Client: The target is the ABC transporter domain of HI_0663, an uncharacterized ATP-binding protein from Haemophilus influenzae.

Target sequence: VEIKDLHFSYSEEKPAITGLNLSILPNQLSVFVGKSGCGKSTLVSLLMGFNKAQQGEILFNGQNALNIDRTSFYQKVSLVSHSSYVFKGTLRENMTMAKIDATDEQIYACLEQVNLAQFVRDNGGLDMQLLSRGANLSGGQIQRLALARALLHNAELYIFDEATSNIDVESEEIILQFIQQFKQQKTIVMISHRLANAVNADCINVLDQGKLIEQGTHKELMEKQGAYAEMFQQ

Starting nanobody: EVQLVESGGGLVQPGRSLTLSCAASGFTFSAAAMGWYRQAPGKQRELVAAIGGGLTDEADSVKGRFTISRDNAKNSIYLQMNSLRPEDTALYYCAASPFNGYFDYWGQGTQVTVSS

Backbone model:
């Protein structure tokens, strides 16, 4: 993914992205960090095509994102946000929203990858009943279910937008460890306000007021003693 | 870009019915979760109904009175509101979750007022 001279404002008085240039390399974990309001959520919205940049372009494999058929785009890109919606119904029904023709074997394979398969077996298997908004699940189980649905979707690019916010530590560790393993096969973008999540990234992108102000690994940015190092030591 | 345009609000008497519509664009509509939220003056927004896959949810306060539906050919969702009560008075928002995550995309809202 290439981002070239990207600009976006929600209003003329509130610019959100101001001249952003960067590359997201395949088979890497690229993490975006910065203070609240720095443009992270806006960048996700622009990458997903939910908002249209007012200037510049985003290229997916050399093709402008605006010229990609929406159905084809969403087959290749998946978003896991900070929370996920769970409908009342069976676990199978909630999983097949990601892939309507998924077999039980495919569903369990995804649940195994997020360490949720045994829980599901212990609670009646794929016919396990889920309550509205996942009321019978923990926040961590809901997020692991969301990750399992994203895996079943089987995209090429995965965007994790604050996906471990407000969940238990064990569930956060499971998701982060999976991401570290998964990056060997897929392109991963992570948006996080928690700098601990950036320590093992292949590329850290520090945003401030809609601009890229620093870029590098944790080690490189700590050695620079710049904005990243200042935020990390606080 | 995601766009959601609500319509169908208005002033109605208690006990009457109203149908809200929301036209959507900018994402793969059939794969998304969609919902209706409402906000009464001085209160927080609350989920009224959601639809995704073949599944629907309705809030307990409207269960049996409101029905959410979807028409994939028109890229639209609907909220059929029956047996309206004054406490249903609110600004009603269409919302979208293109990847069944959080409902981050909102319309401008359509006002529903239920009074004698």
């Amino acid at each position: 993914v290439e981002i070239k001279d990207l600009h976006f404002s929600y209003s003329e008085e509130k610019p959100a992205i101001t001249g952003l240039n960067l590359s997201i390399l395949p088979n890497q974990l690229s993490v975006f960090v910065g203070k609240s309001g720095c443009g992270k959520s806006t960048l996700v919205s622009l990458l997903m095509g939910f908002n249209k940049a007012q200037q510049g372009e985003i290229l997916f494999n050399g093709q402008n994102a605006l010229n990609i058929d929406r159905t084809s785009f969403y087959q290749k890109v998946s978003l896991v946000s900070h929370s996920s919606y769970v409908f009342k119904g069976t676990l199978r029904e909630n999983m097949t929203m990601a892939k309507i023709d998924a077999t039980d074997e495919q569903i369990y394979a995804c649940l195994e990858q997020v360490n949720l398969a045994q829980f599901v077996r212990d609670n009646g298997g794929l016919d396990m009943q889920l309550l509205s908004r996942g009321a019978n699940l923990s926040g961590g189980q809901i997020q692991r279910l969301a990750l399992a649905r994203a895996l079943l979707h089987n995209a090429e690019l995965y965007i994790f937008d604050e996906a471990t916010s407000n969940i238990d530590v064990e569930s956060e560790e499971i998701i982060l460890q999976f991401i570290q393993q998964f990056k060997q096969q897929k392109t991963i973008v992570m948006i996080s306000h928690r700098l601990a999540n950036a320590v093992n990234a292949d590329c850290i992108n520090v945003l401030d007021q809609g601009k890229l102000i620093e870029q590098g690994t944790h080690k490189e940015l700590m050695e620079k003693q710049g904005a990243y190092a200042e935020m990390f030591q606080q | 870009e995601v766009q959601l345009v609500e319509s169908g609000g208005g002033l109605v008497q208690p006990g009457r019915s109203l149908t809200l519509s929301c036209a959507a664009s900018g994402f793969t509509f059939s794969a998304a979760a969609m919902g209706w939220y409402r906000q009464a003056p001085g209160k927080q927004r609350e989920l009224v109904a959601a639809i995704g896959g073949g599944l629907t949810d309705e809030a307990d306060s409207v269960k049996g009175r409101f029905t959410i539906s979807r028409d994939n050919a028109k890229n639209s969702i609907y909220l059929q509101m029956n047996s309206l009560r004054p406490e249903d008075t609110a600004l009603y928002y269409c919302a979208a979750s293109p990847f069944n995550g959080y409902f981050d995309y909102w319309g401008q809202g359509t006002q529903v007022t239920v009074s004698s």

Consultant: Every structure and outcome here is predicted, not measured.

Client: Numbering sequentially along each chain, should the nanobody mutation A33G go into affinity maturation?

Consultant: No; it is predicted to undermine binding. Ala33 in CDR1 rests against target Phe87, and with glycine there is no reliable model of the complex. Losing that small hydrophobic contact may be the cause.

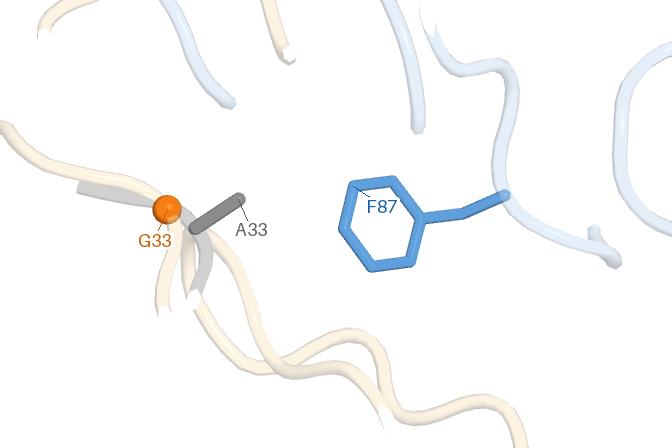
A33G beside target Phe87, with the old side chain gray, the new residue orange and the target blue. Only one of the repeated predictions is pictured each time, with dashes for its possible hydrogen bonds; only those that persist from model to model count as bonds in the text.

Client: Does Y105F make the binder stickier?

Consultant: No, it is predicted to be less sticky. Tyr105 in CDR3 lies against target Phe50. Phenylalanine keeps the ring, which suggests the hydroxyl matters, but the variant cannot be placed with confidence and the contacts don't explain why.

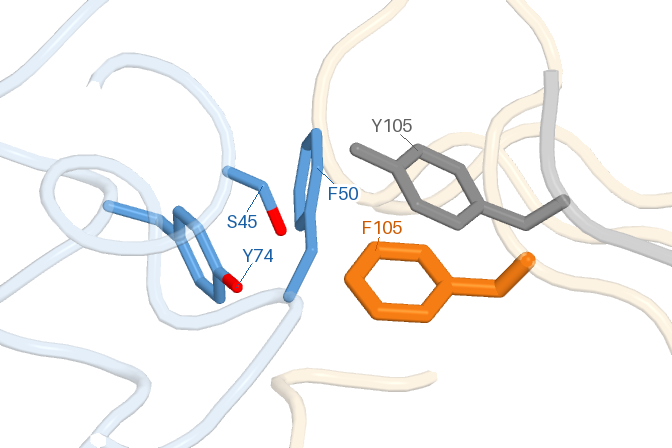
Y105F with target Ser45, Phe50 and Tyr74.

Client: Briefly: A50R+L55M and binding?

Consultant: The pair greatly impairs predicted binding. In CDR2, Ala50 nestles against target Tyr85 and Phe87, while Leu55 meets target Phe87, Glu93 and Asn94. No dependable arrangement emerges for the variant. A long, charged arginine may not fit alanine's space, though methionine could share the blame.

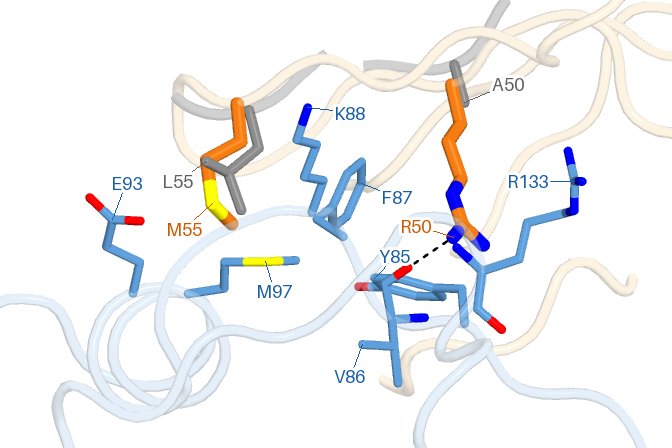
A50R+L55M with target Tyr85, Phe87, Glu93 and their neighbours.

Client: With T28P+P98F, is binding tightened or loosened?

Consultant: Tightened, by prediction, so this becomes the current lead. In CDR1, Thr28 touches target Tyr74, whereas Pro28 meets target Arg70 and Thr71. In CDR3, Phe98 keeps proline's contact with target Phe50 and adds Tyr74, plausibly forming an aromatic cluster. Nearby, binder Phe99 trades target Met48, Phe50 and Leu79 for His153, and binder Asn100 gains a hydrogen bond to the target's Leu79 backbone. Neither mutation can take sole credit.

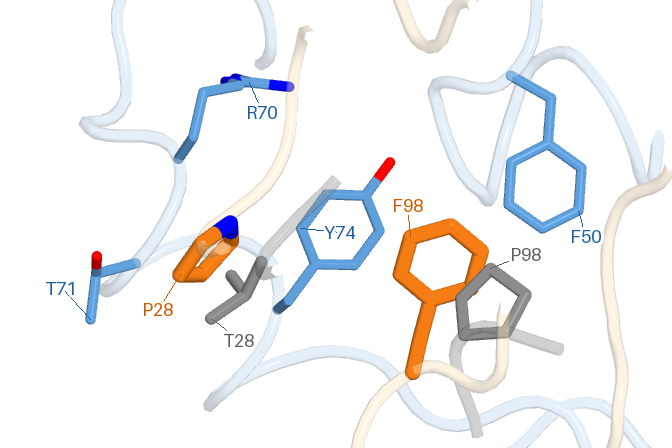
T28P+P98F with target Phe50, Arg70, Thr71 and Tyr74.

Client: If the F98R variant were built, would it beat the current lead?

Consultant: Probably not; it is expected to fall far short. Binder Phe98 sits against target Phe50 and Tyr74, while arginine leaves the binding geometry uncertain. That patch presumably prefers a hydrophobic ring to a charge that is costly to bury.

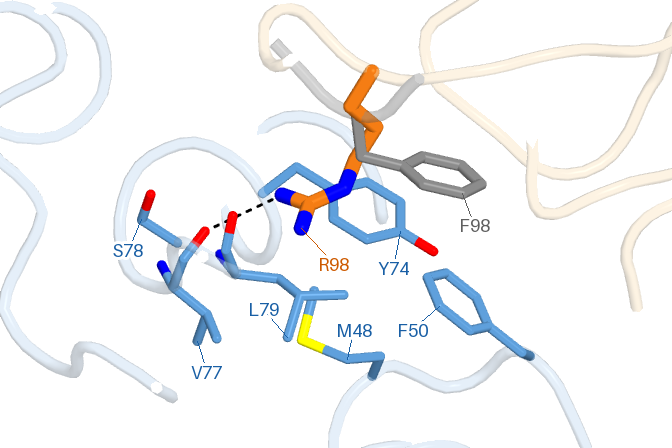
F98R with target Met48, Phe50, Tyr74 and Leu79.

Client: Should A33E+L55T go into affinity maturation?

Consultant: No; the pair lowers predicted binding. In the current lead, Ala33 only grazes target Phe87 and Met97. Glu33 makes fuller contact, but brings a charge to nonpolar partners. Meanwhile, the shorter Thr55 merely brushes target Phe87 and Glu93, where Leu55 sits snugly. Either mutation could be responsible.

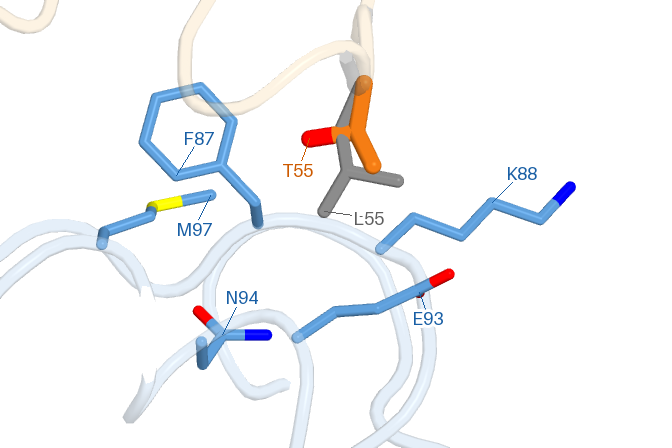
L55T with target Phe87, Lys88, Glu93, Asn94 and Met97.

Client: Does F99G+Y102G make the binder stickier?

Consultant: Yes, stickier as modelled, and it becomes the current lead. In CDR3, Phe99 contacts target Tyr74 and His153, whereas Gly99 just skims target Ala98. Binder Tyr102 lies against target Val80, Ser81, Ser84 and Ala146; Gly102 instead makes a backbone hydrogen bond with target Ser83. Binder Asn100 loses its bond to target Leu79. Despite the lost contacts, less bulk may let the loop settle more comfortably.

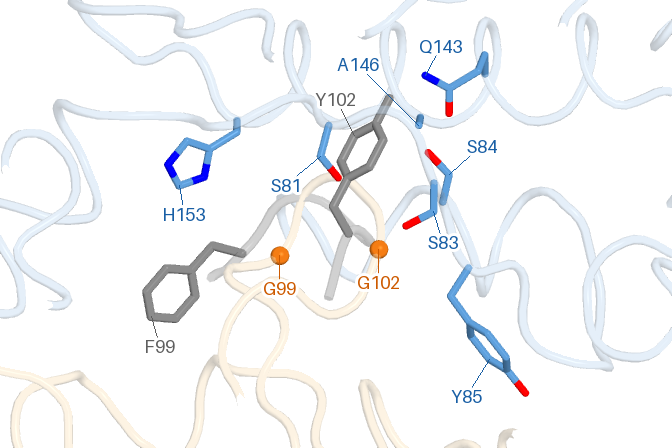
F99G+Y102G with target Ser81, Ser83, Ser84, Ala146 and His153.

Client: Briefly: G99F and binding?

Consultant: No appreciable predicted effect, so Gly99 stays. Restoring the ring replaces a glancing contact at target Ala98 with packing against Tyr74 and His153, while binder Asn100 loses a hydrogen bond to target Ser78. Since either residue serves at 99, the previous gain probably comes from Y102G.

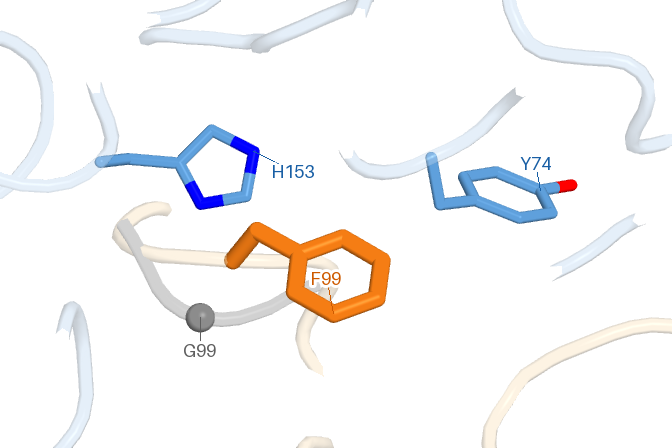
G99F with target Tyr74 and His153.

Client: With P28T+F98V, is binding tightened or loosened?

Consultant: Greatly loosened, according to the predictions. Binder Pro28 leans on target Tyr74 in the current lead; Thr28 instead hydrogen-bonds to target Thr71. Binder Val98 still reaches target Phe50 and Tyr74, but offers less surface than phenylalanine. Binder Gly101 also loses its backbone bond with target Tyr85, and binder Asp104 its contacts with target Leu79 and Ser81. CDR3 may be unseated, though the mutations' effects can't be separated.

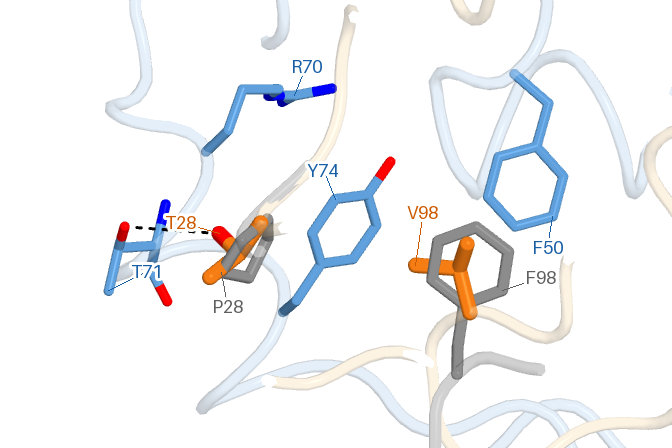
P28T+F98V with target Phe50, Arg70, Thr71 and Tyr74.

Client: Would an L55I variant beat the current lead?

Consultant: Probably not; its computed binding falls short. Both leucine and isoleucine touch target Phe87 and Glu93, so the contacts don't explain the difference. Branching closer to the backbone may fit this spot less well.

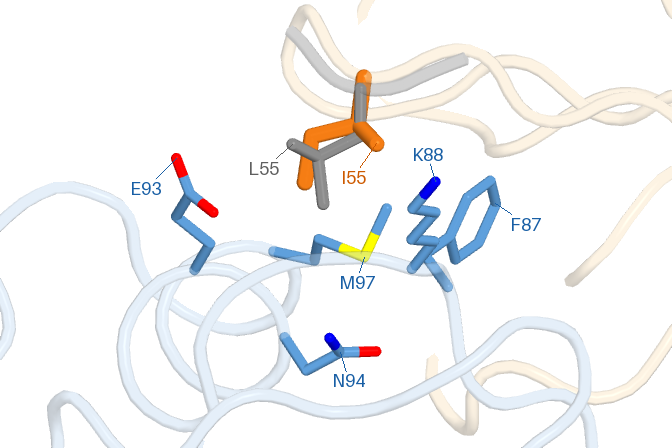
L55I with target Phe87, Glu93 and their neighbours.

Client: Does G52A+D57N belong in affinity maturation?

Consultant: No; it is expected to weaken binding. In CDR2, Ala52 presses against target Phe87 and Met97, which glycine hardly reaches. Binder Asp57 hydrogen-bonds to target Tyr85 and Ser132, whereas Asn57 bonds to the target backbone at Val86 and Lys88. Binder Ala33 also loses target Phe87, and binder Asn100 its bond to target Ser78. Aspartate may suit those hydroxyls better, or the added methyl may crowd its neighbours.

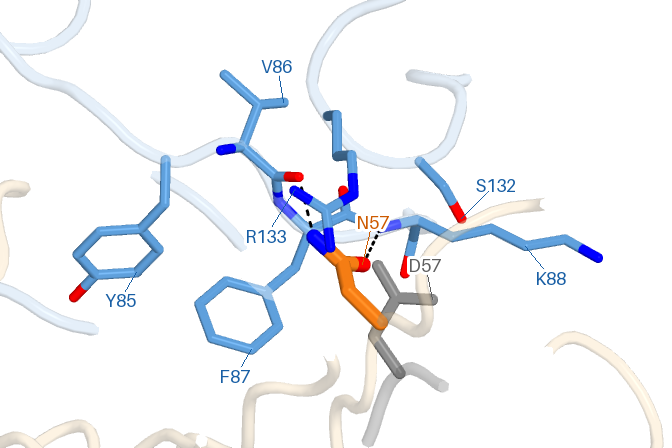
D57N with target Tyr85, Val86, Lys88 and Ser132.

Client: Does A50S+G101Y make the binder stickier?

Consultant: No, it is predicted to be far less sticky, with no trustworthy bound structure. Binder Ala50 contacts target Tyr85 and Phe87, and Gly101 in CDR3 pairs with that tyrosine's backbone. Serine adds polarity beside the rings, while tyrosine adds bulk where the chains approach closely; either might disrupt the fit.

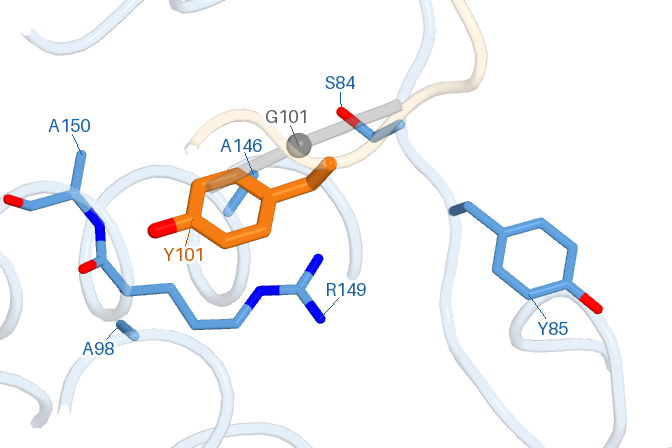
G101Y with target Ser84, Tyr85, Ala146 and Arg149.

Client: Briefly: G102E and binding?

Consultant: It impairs predicted binding. Binder Gly102 shares a backbone hydrogen bond with target Ser83. Glutamate instead bonds to target Ser81 and lies against Ser81, Ser83 and Ser84. Binder Leu47 and Asn100 gain hydrogen bonds, but binder Asp104 loses its bond to Ser81, and binder Asp57 its packing against target Ser132. As with tyrosine here, a large side chain seems to cost more than its contacts return.

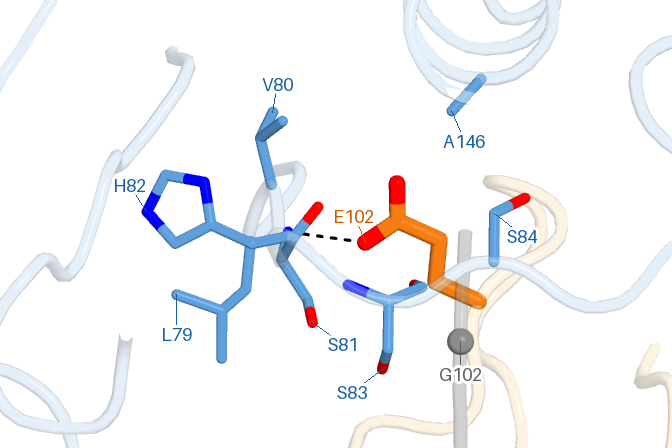
G102E with target Ser81, Ser83, Ser84 and their neighbours.

Client: With A33I, is binding tightened or loosened?

Consultant: Tightened, as modelled, making this the current lead. Binder Ala33 touches target Phe87; isoleucine also reaches Met97, plausibly filling a hydrophobic gap without glutamate's charge. Elsewhere, binder Val2, Leu47 and Phe98 gain interactions with target Tyr74, Arg133 and Met48, respectively, while binder Asn100 loses its bond to target Ser78.

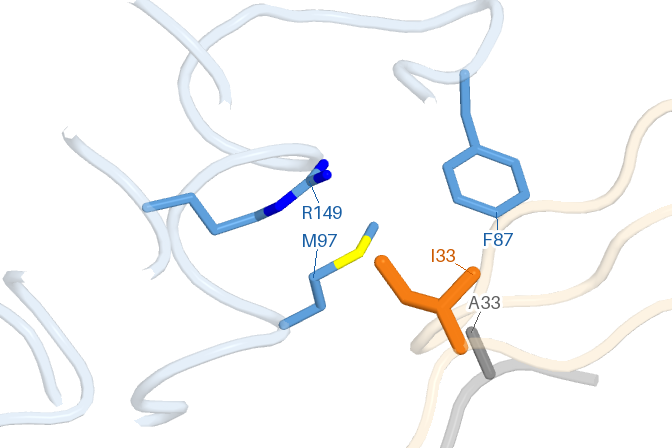
A33I with target Phe87, Met97 and Arg149.

Client: Which variant is best overall?

Consultant: The one carrying T28P+A33I+P98F+F99G+Y102G. It is predicted to bind far better than the start, with a confidently modelled interface.

Its sequence: EVQLVESGGGLVQPGRSLTLSCAASGFPFSAAIMGWYRQAPGKQRELVAAIGGGLTDEADSVKGRFTISRDNAKNSIYLQMNSLRPEDTALYYCAASFGNGGFDYWGQGTQVTVSS

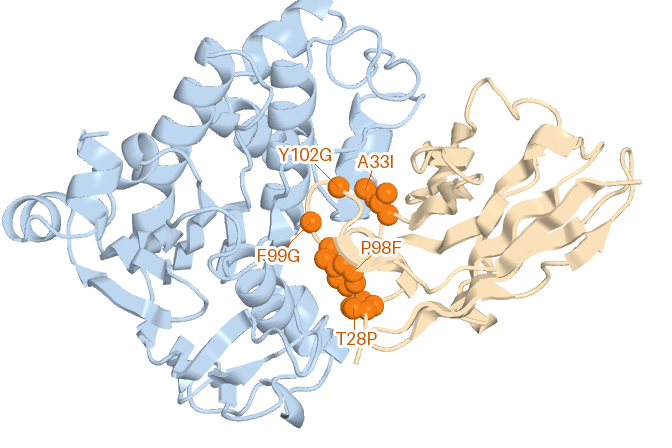
The whole complex, with the target pale blue, the binder pale orange and the mutated side chains as orange spheres.

Client: What does this target want from a binder?

Consultant: The predictions favor covering two hydrophobic patches. Target Met48, Phe50 and Tyr74 take an aromatic ring at binder position 98, flanked by Pro28 and Tyr105. Target Tyr85, Phe87 and Met97 take fitted aliphatic side chains: the binder's Ile33, small Ala50 and Leu55, with Asp57 accepting hydrogen bonds alongside.

Between the patches, they favor a slim CDR3, whose Asn100, Gly101, Gly102 and Asp104 hydrogen-bond along target residues 79 to 85. Binder position 99 tolerates glycine or phenylalanine.

They disfavor, in the binder, arginine at 98, glycine at 33, isoleucine at 55, phenylalanine at 105 and large side chains at 102. Paired mutations also suggest caution over polarity at 50, bulk at 101 and replacing Asp57.